Nanobody replacements at a loop surface of pathogenesis-related protein 1

The nanobody covered a surface of pathogenesis-related protein 1, from flowering plants (Mesangiospermae), formed by loops rich in glycine, proline and isoleucine. All structures and binding effects here were model predictions, and experiments might show otherwise.

Target sequence: MIGPTWDAKLASYAPSYAHKRAGDCDMIHSGGPYGENLAWGSWDMSGIEAVKLWVDEKPFYNYNSNTCAPGKMCGHYTQVVWRNSLRVGCGKVKCKTGGAFISCNYDPPGNIIGQKPY

Starting nanobody: EVQLVESGGGLVRAGGSLRLSCAASLRSSSLRIRQMGWFRQDPGKEREFVAAIFRGRDYTSYPDSVKGRFTISKDNARNAVYLQMNNLKPEDTAVYYCAVEVYDEGTPRYTVYWGQGTQVTVSS

Modelled complex:
């Protein structure tokens, strides 16, 4: 099925939040009304690299039980593939230390408790 | 770090109504609620999703089995969620559990906490 559509509102929200994190690049959620994936790298991480980090969680995700392998995270992957998240927008900022912080936001938000992503 | 208290269960005749309540007590000022919801479980069966609502917006979700009959609502000031159950049927009989998904402003991880459950029994 076709993935989410790039949305101007989310493409304004995500970079605005990323700029707030530029000083520390701490992996803190914005707390807004959208689904949110964050990534940080000590290098000039690209958006493609960020998506790869999130999608690489797929092997840890068990669809039949809707669970994640012990000690792992799967929520970035499940948000990326969330069928009902129709819109996405992302932003990237250069960190004070020279690395990169990337935020992507999704609307409607994914990872609704008790539901599978597809 | 989180405690949930459900109330409002009971015995009701088919076609009747009940209103469930659930309040979350957050032990730390750094915790934030992302969403709250209701699940139910019959003896010997898997827990079934019933309803969810996000804290930051009025985005709600229901399975087809309760859509149109059940309404979830919230009171953000009390960290509370409610489930209005109308036109109840015997198949709605179950233990109903409240759930809350929280995050700490210091970590990107979401955690789900569960209540102890409240019995709803619908007689014909």
């Amino acid at each position: 099925m076709i993935g989410p559509t790039w949305d101007a509102k989310l493409a304004s929200y995500a970079p605005s939040y990323a700029h707030k994190r530029a000083g520390d690049c701490d992996m803190i959620h914005s707390g807004g009304p959208y689904g949110e994936n964050l990534a940080w790298g000590s290098w000039d991480m690209s958006g493609i690299e960020a998506v790869k980090l999130w999608v690489d969680e797929k092997p840890f995700y068990n669809y039949n039980s809707n669970t994640c392998a012990p000690g792992k995270m799967c929520g970035h992957y499940t948000q990326v593939v969330w069928r009902n998240s129709l819109r996405v927008g992302c932003g990237k900022v250069k960190c004070k230390t020279g690395g990169a912080f990337i935020s992507c936001n999704y609307d409607p938000p994914g990872n609704i408790i008790g539901q599978k992503p597809y | 770090e989180v405690q949930l208290v459900e109330s409002g269960g009971g015995l009701v005749r088919a076609g009747g109504s009940l209103r469930l309540s659930c309040a979350a007590s957050l032990r730390s000022s750094s915790l934030r609620i992302r969403q709250m919801g209701w699940f139910r479980q019959d003896p010997g069966k898997e827990r079934e999703f019933v309803a969810a609502i996000f804290r930051g917006r009025d985005y709600t979700s229901y399975p087809d089995s309760v859509k149109g009959r059940f309404t979830i609502s919230k009171d953000n000031a009390r960290n509370a969620v409610y489930l209005q159950m109308n036109n109840l049927k015997p198949e709605d009989t179950a233990v109903y559990y409240c759930a809350v998904e929280v995050y700490d402003e210091g970590t990107p991880r979401y955690t789900v906490y569960w209540g102890q459950g409240t019995q709803v029994t619908v007689s014909s």

Residues were numbered sequentially along each chain, without an antibody numbering scheme. Each candidate was made from, and compared with, the best design up to that point, called the parent sequence.

The first candidate changed G to Y at position 56 and S to W at position 61, both in CDR2. G56 had grazed target P33, while S61 had touched target I112 and hydrogen-bonded to Q115. Predicted binding was essentially unchanged, and the parent sequence stayed. The new rings lay against P33, I112 and Q115, but the lost hydrogen bond and reduced contact from binder R57 and Y59 may have offset this.

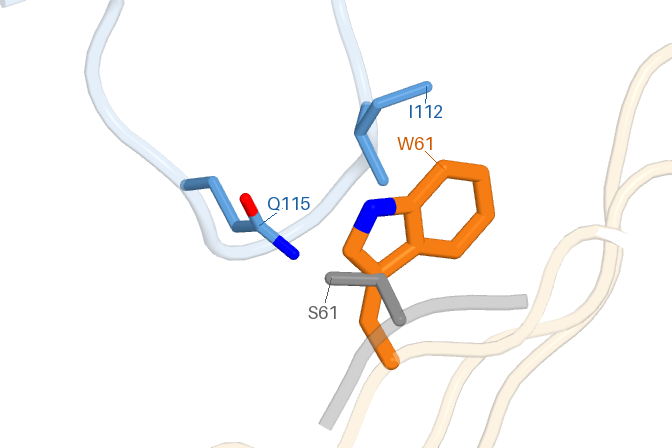
S to W at position 61 beside target I112 and Q115, with the old side chain gray, the new one orange and target residues blue. Dashes in these pictures mark polar contacts in a single prediction; some don't hold up in repeat predictions, and the text doesn't count them.

Two CDR3 replacements followed, Y to D at position 103 and P to S at position 108. Y103 had rested on target H29, and binder P108 had hydrogen-bonded to it through the backbone. A predicted gain made this the parent sequence. D103 still touched H29 and S108 met target M27, while binder R32 gained a hydrogen bond to the H29 backbone and E105 reached target I28. Removing proline may have let the loop settle, although neither replacement was tested alone.

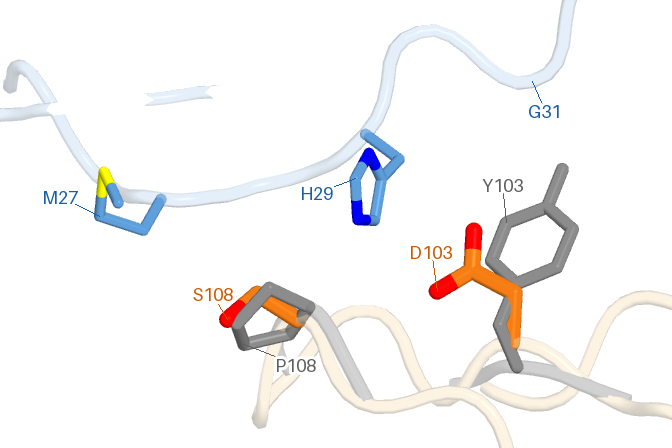
P to S at position 108 and Y to D at position 103, with target M27, H29 and G31.

The next candidate combined R to N at position 57, S to R at position 61 and S to A at position 108. R57, in CDR2, had touched target P33 and formed a salt bridge with D107; S61 had contacted target I112 and Q115, and S108 target M27. The result was a predicted loss. No reliable binding arrangement emerged, leaving the cause unresolved.

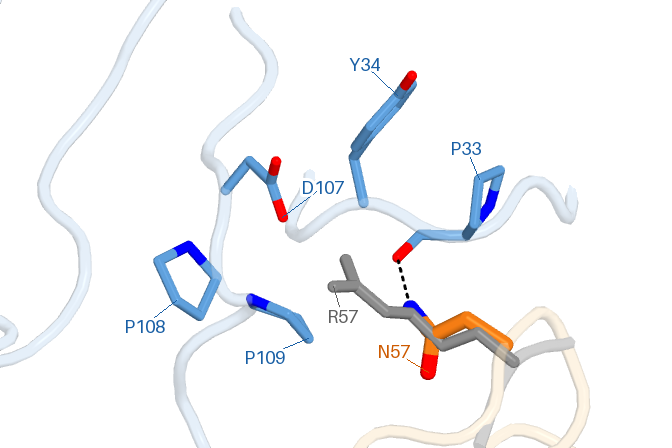
R to N at position 57, with target P33, Y34, D107, P108 and P109.

E to K at position 105 reversed the charge of a CDR3 residue lying against target I28. This brought a predicted gain and was carried forward. K105 also lay against I28, so the contacts did not explain the difference.

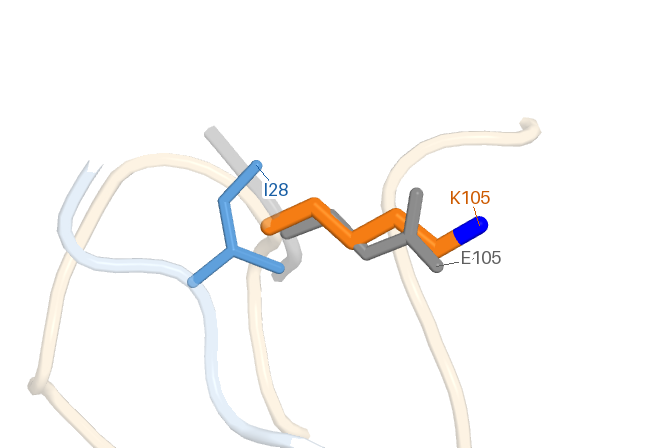
E to K at position 105 beside target I28.

Another candidate changed R to T at position 34 (CDR1), Y to T at position 59 (CDR2) and G to S at position 106 (CDR3). R34 had hydrogen-bonded to the backbone of target G110 and N111, Y59 had covered target P108, P109 and I112, and G106 had skimmed target M27 and I28. A large predicted loss followed, with no dependable placement of the binder. Threonine plausibly lacked both the reach of arginine and the broad face of tyrosine.

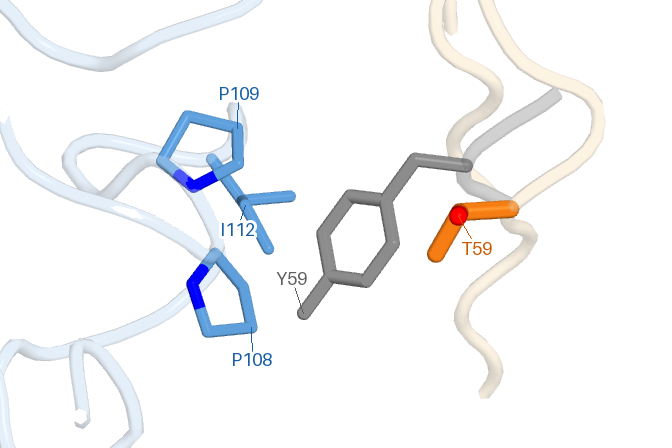
Y to T at position 59, with target P108, P109 and I112.

A to W at position 52 enlarged a CDR2 residue that had only brushed target I112 and I113. It gave a predicted loss. W52 pressed on both isoleucines, but binder R34 and Q35 each lost a hydrogen bond to the target backbone, and Q35 left I112. The bulky ring probably crowded its neighbours out of place.

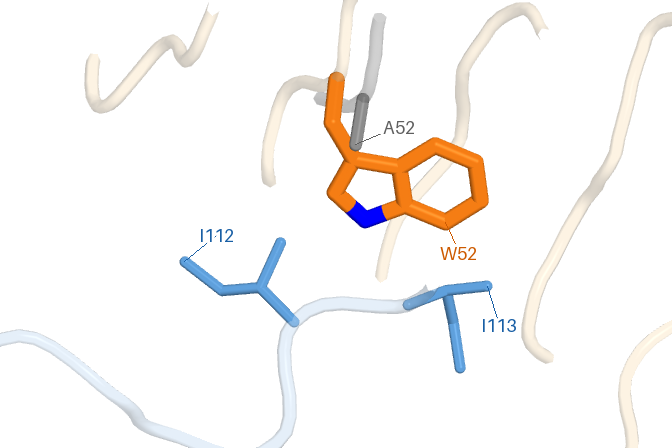
A to W at position 52 beside target I112 and I113.

R to L at position 57 was paired with R to Y at position 109, in CDR3. R57 had touched target P33, hydrogen-bonded to its backbone and paired with target D107; R109 had rested on target M73. The pair produced a large predicted loss. The binder could not be placed with confidence, so neither replacement could be singled out.

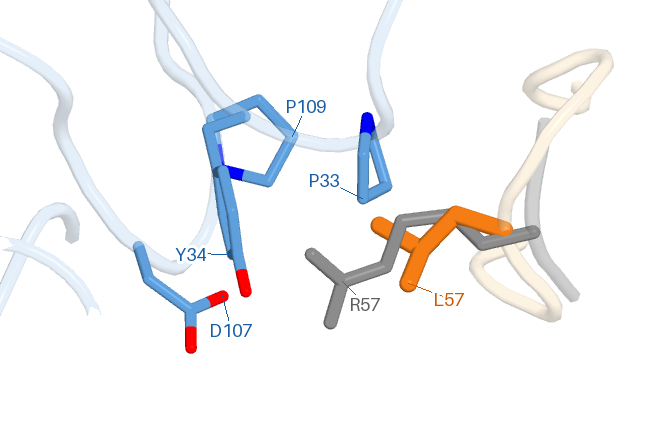
R to L at position 57, with target P33, Y34, D107 and P109.

Y to N at position 110 replaced a CDR3 ring that had lain against target H29. The outcome was a predicted loss. N110 scarcely reached H29, and binder framework residue F49 lost contact with target I113. A small amide was probably a poor substitute for a flat ring beside histidine.

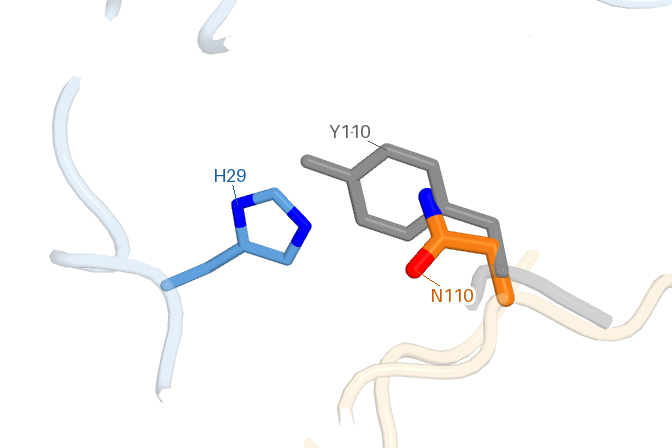
Y to N at position 110 beside target H29.

The following candidate changed T to V at position 107 and Y to D at position 110, where the CDR3 residues had grazed target M27 and rested on target H29, respectively. Its predicted loss was large. V107 remained marginal, D110 left H29 and only skimmed target M73, C74 and G75, and binder F49 lost target G114. Removal of the ring was the likelier cause, though it was not isolated here.

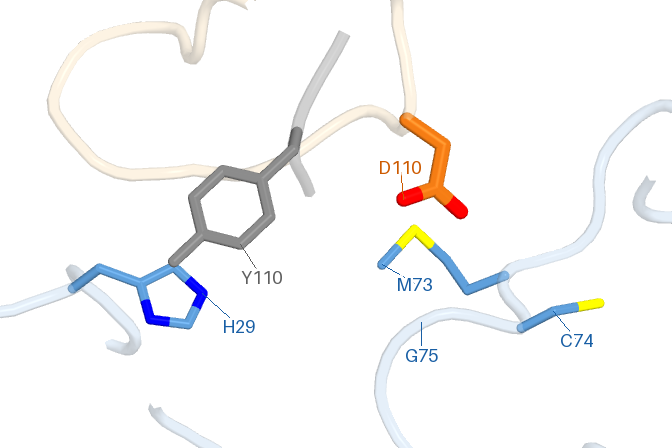
Y to D at position 110, with target H29, M73, C74 and G75.

Y to R at position 110 put a long, charged side chain in place of the same ring on target H29. It registered a predicted loss. R110 kept contact with H29, but binder F49 and K105 lost target I113 and I28, respectively. Reaching the histidine was apparently insufficient without an aromatic shape.

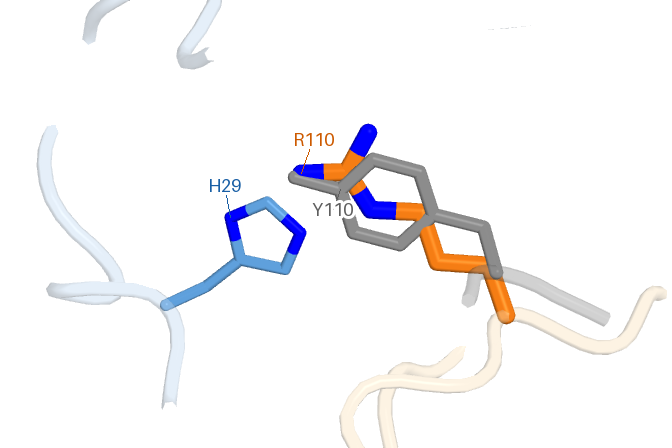
Y to R at position 110 beside target H29.

Three adjacent CDR2 replacements came next: F to I at position 54, R to L at position 55 and G to A at position 56. F54 had covered target P109 and I112, R55 had made no stable contact, and G56 had brushed target P33. With a predicted gain, all three entered the parent sequence. I54 kept only I112, L55 stayed clear of the target, and A56 met target G32. Binder R32 gained target G31, while F49 lost I113. Smaller side chains may have allowed a closer approach to this glycine-rich loop.

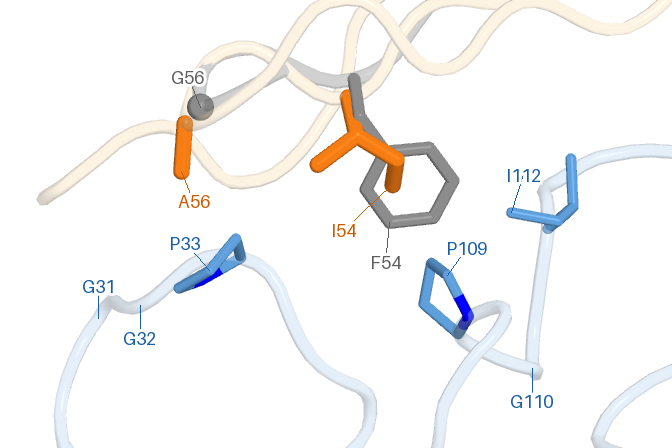
F to I at position 54 and G to A at position 56, with target G31, G32, P33, P109, G110 and I112.

A further candidate changed R to A at position 57, G to A at position 106 and Y to F at position 110. R57 had engaged target P33 and D107, G106 had grazed target M27 and I28, and Y110 had rested on target H29. The combination yielded a predicted gain and was retained. A57 still touched P33, A106 made no stable contact, and F110 kept a ring on H29. Binder I54 regained target P109, S108 touched M27 and hydrogen-bonded to its backbone, and F49 lost target G114. The salt bridge and the tyrosine hydroxyl thus appeared dispensable in this setting.

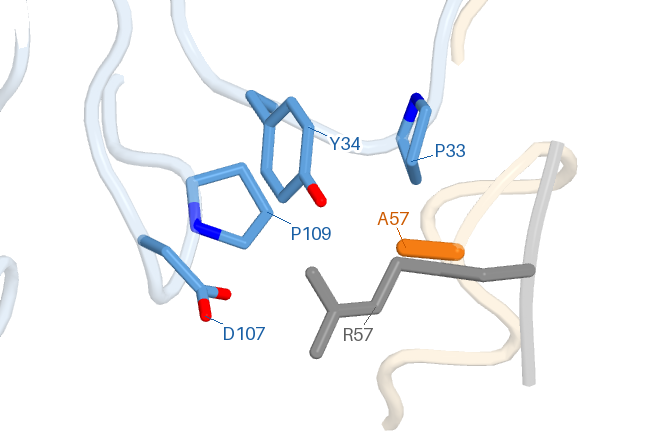
R to A at position 57, with target P33, Y34, D107 and P109.

In CDR1, R to Q at position 32 accompanied M to L at position 36. R32 had hydrogen-bonded to the backbone of target H29 and touched G31, while M36 had skimmed target I113. A large predicted loss resulted. Q32 only grazed G31, and L36 stayed marginal. Binder V112 reached target I113, but E101 left it, and R34 lost its hydrogen bond to target N111. Glutamine may have been too short to anchor the loop.

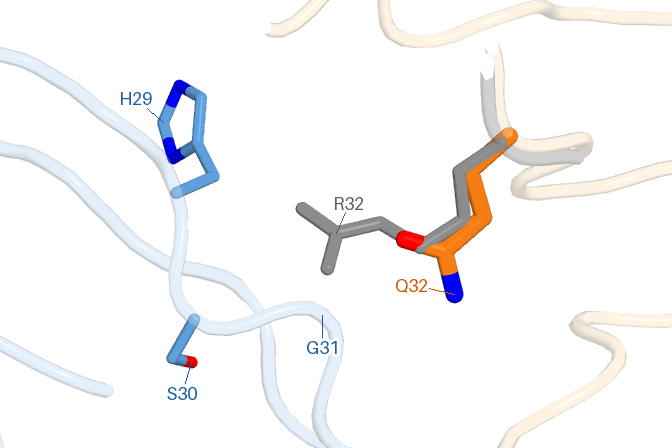
R to Q at position 32, with target H29, S30 and G31.

G to N at position 37, in CDR1, was combined with Y to F at position 59. G37 had brushed target I113, and Y59 had covered target P108, P109 and I112. This candidate showed a large predicted loss. F59 kept the same partners, and both N37 and binder V112 gained contact with I113, so the contacts offered no explanation.

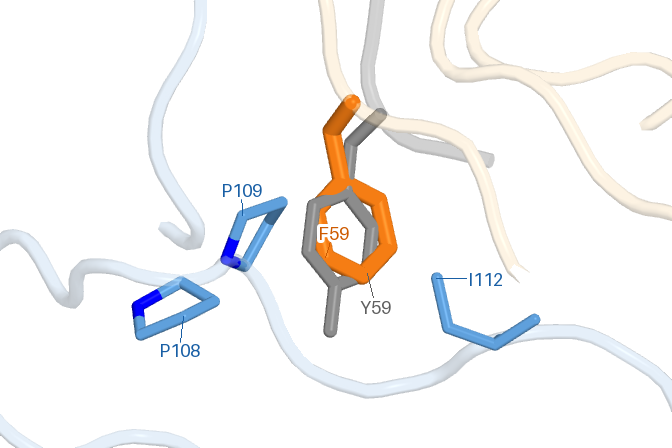
Y to F at position 59, with target P108, P109 and I112.

Another set changed A to D at position 56, E to D at position 101 (CDR3) and S to N at position 108. These residues had touched target G32, I113 and M27, respectively, with S108 also hydrogen-bonding to the M27 backbone. The predicted loss was large, and no trustworthy complex emerged. Charge beside G32, shorter reach toward I113 or crowding at M27 could each have contributed.

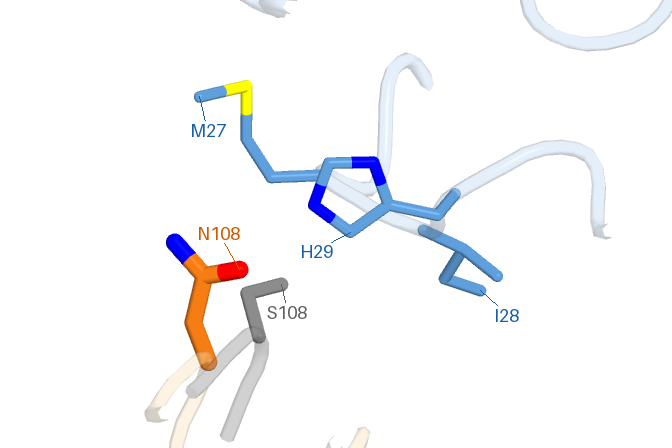
S to N at position 108, with target M27, I28 and H29.

The best design was the candidate that introduced A57, A106 and F110, and it also carried I54, L55, A56, D103, K105 and S108. It showed a large predicted gain over the starting nanobody and a confidently modelled interface.

Final nanobody: EVQLVESGGGLVRAGGSLRLSCAASLRSSSLRIRQMGWFRQDPGKEREFVAAIILAADYTSYPDSVKGRFTISKDNARNAVYLQMNNLKPEDTAVYYCAVEVDDKATSRFTVYWGQGTQVTVSS

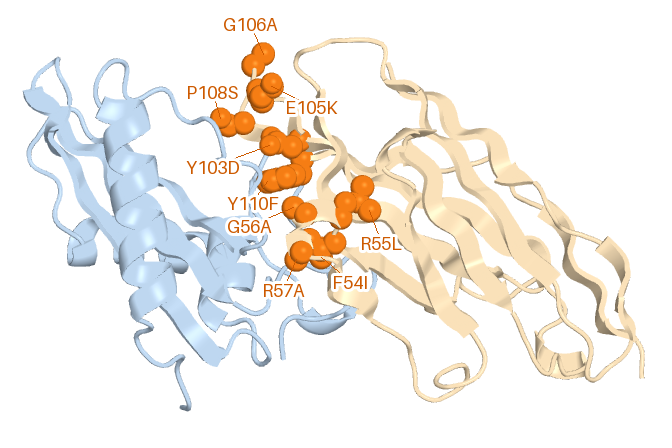
The whole final complex, with the target pale blue, the binder pale orange and side chains that differ from the start as orange spheres.

Overall, the predictions favored long hydrogen-bonding side chains at binder R32, R34 and Q35, which held the target backbone at H29, G110, N111 and I113. The target's nonpolar stretch of P108, P109, I112 and I113 was covered by binder I54, Y59, F39 and E101, while F49 and S61 met target Q115. Position 110 favored an aromatic ring against target H29, flanked by binder S108 on M27, K105 on I28 and R109 on M73. Small residues at positions 56 and 57 suited target G32 and P33, although they were introduced only in combinations. The clearest things to avoid were a bulky ring at position 52 and a nonaromatic polar residue at position 110. Combinations that shortened R32 or R34, or altered Y59, were also disfavored, and added contact alone did not ensure a predicted gain.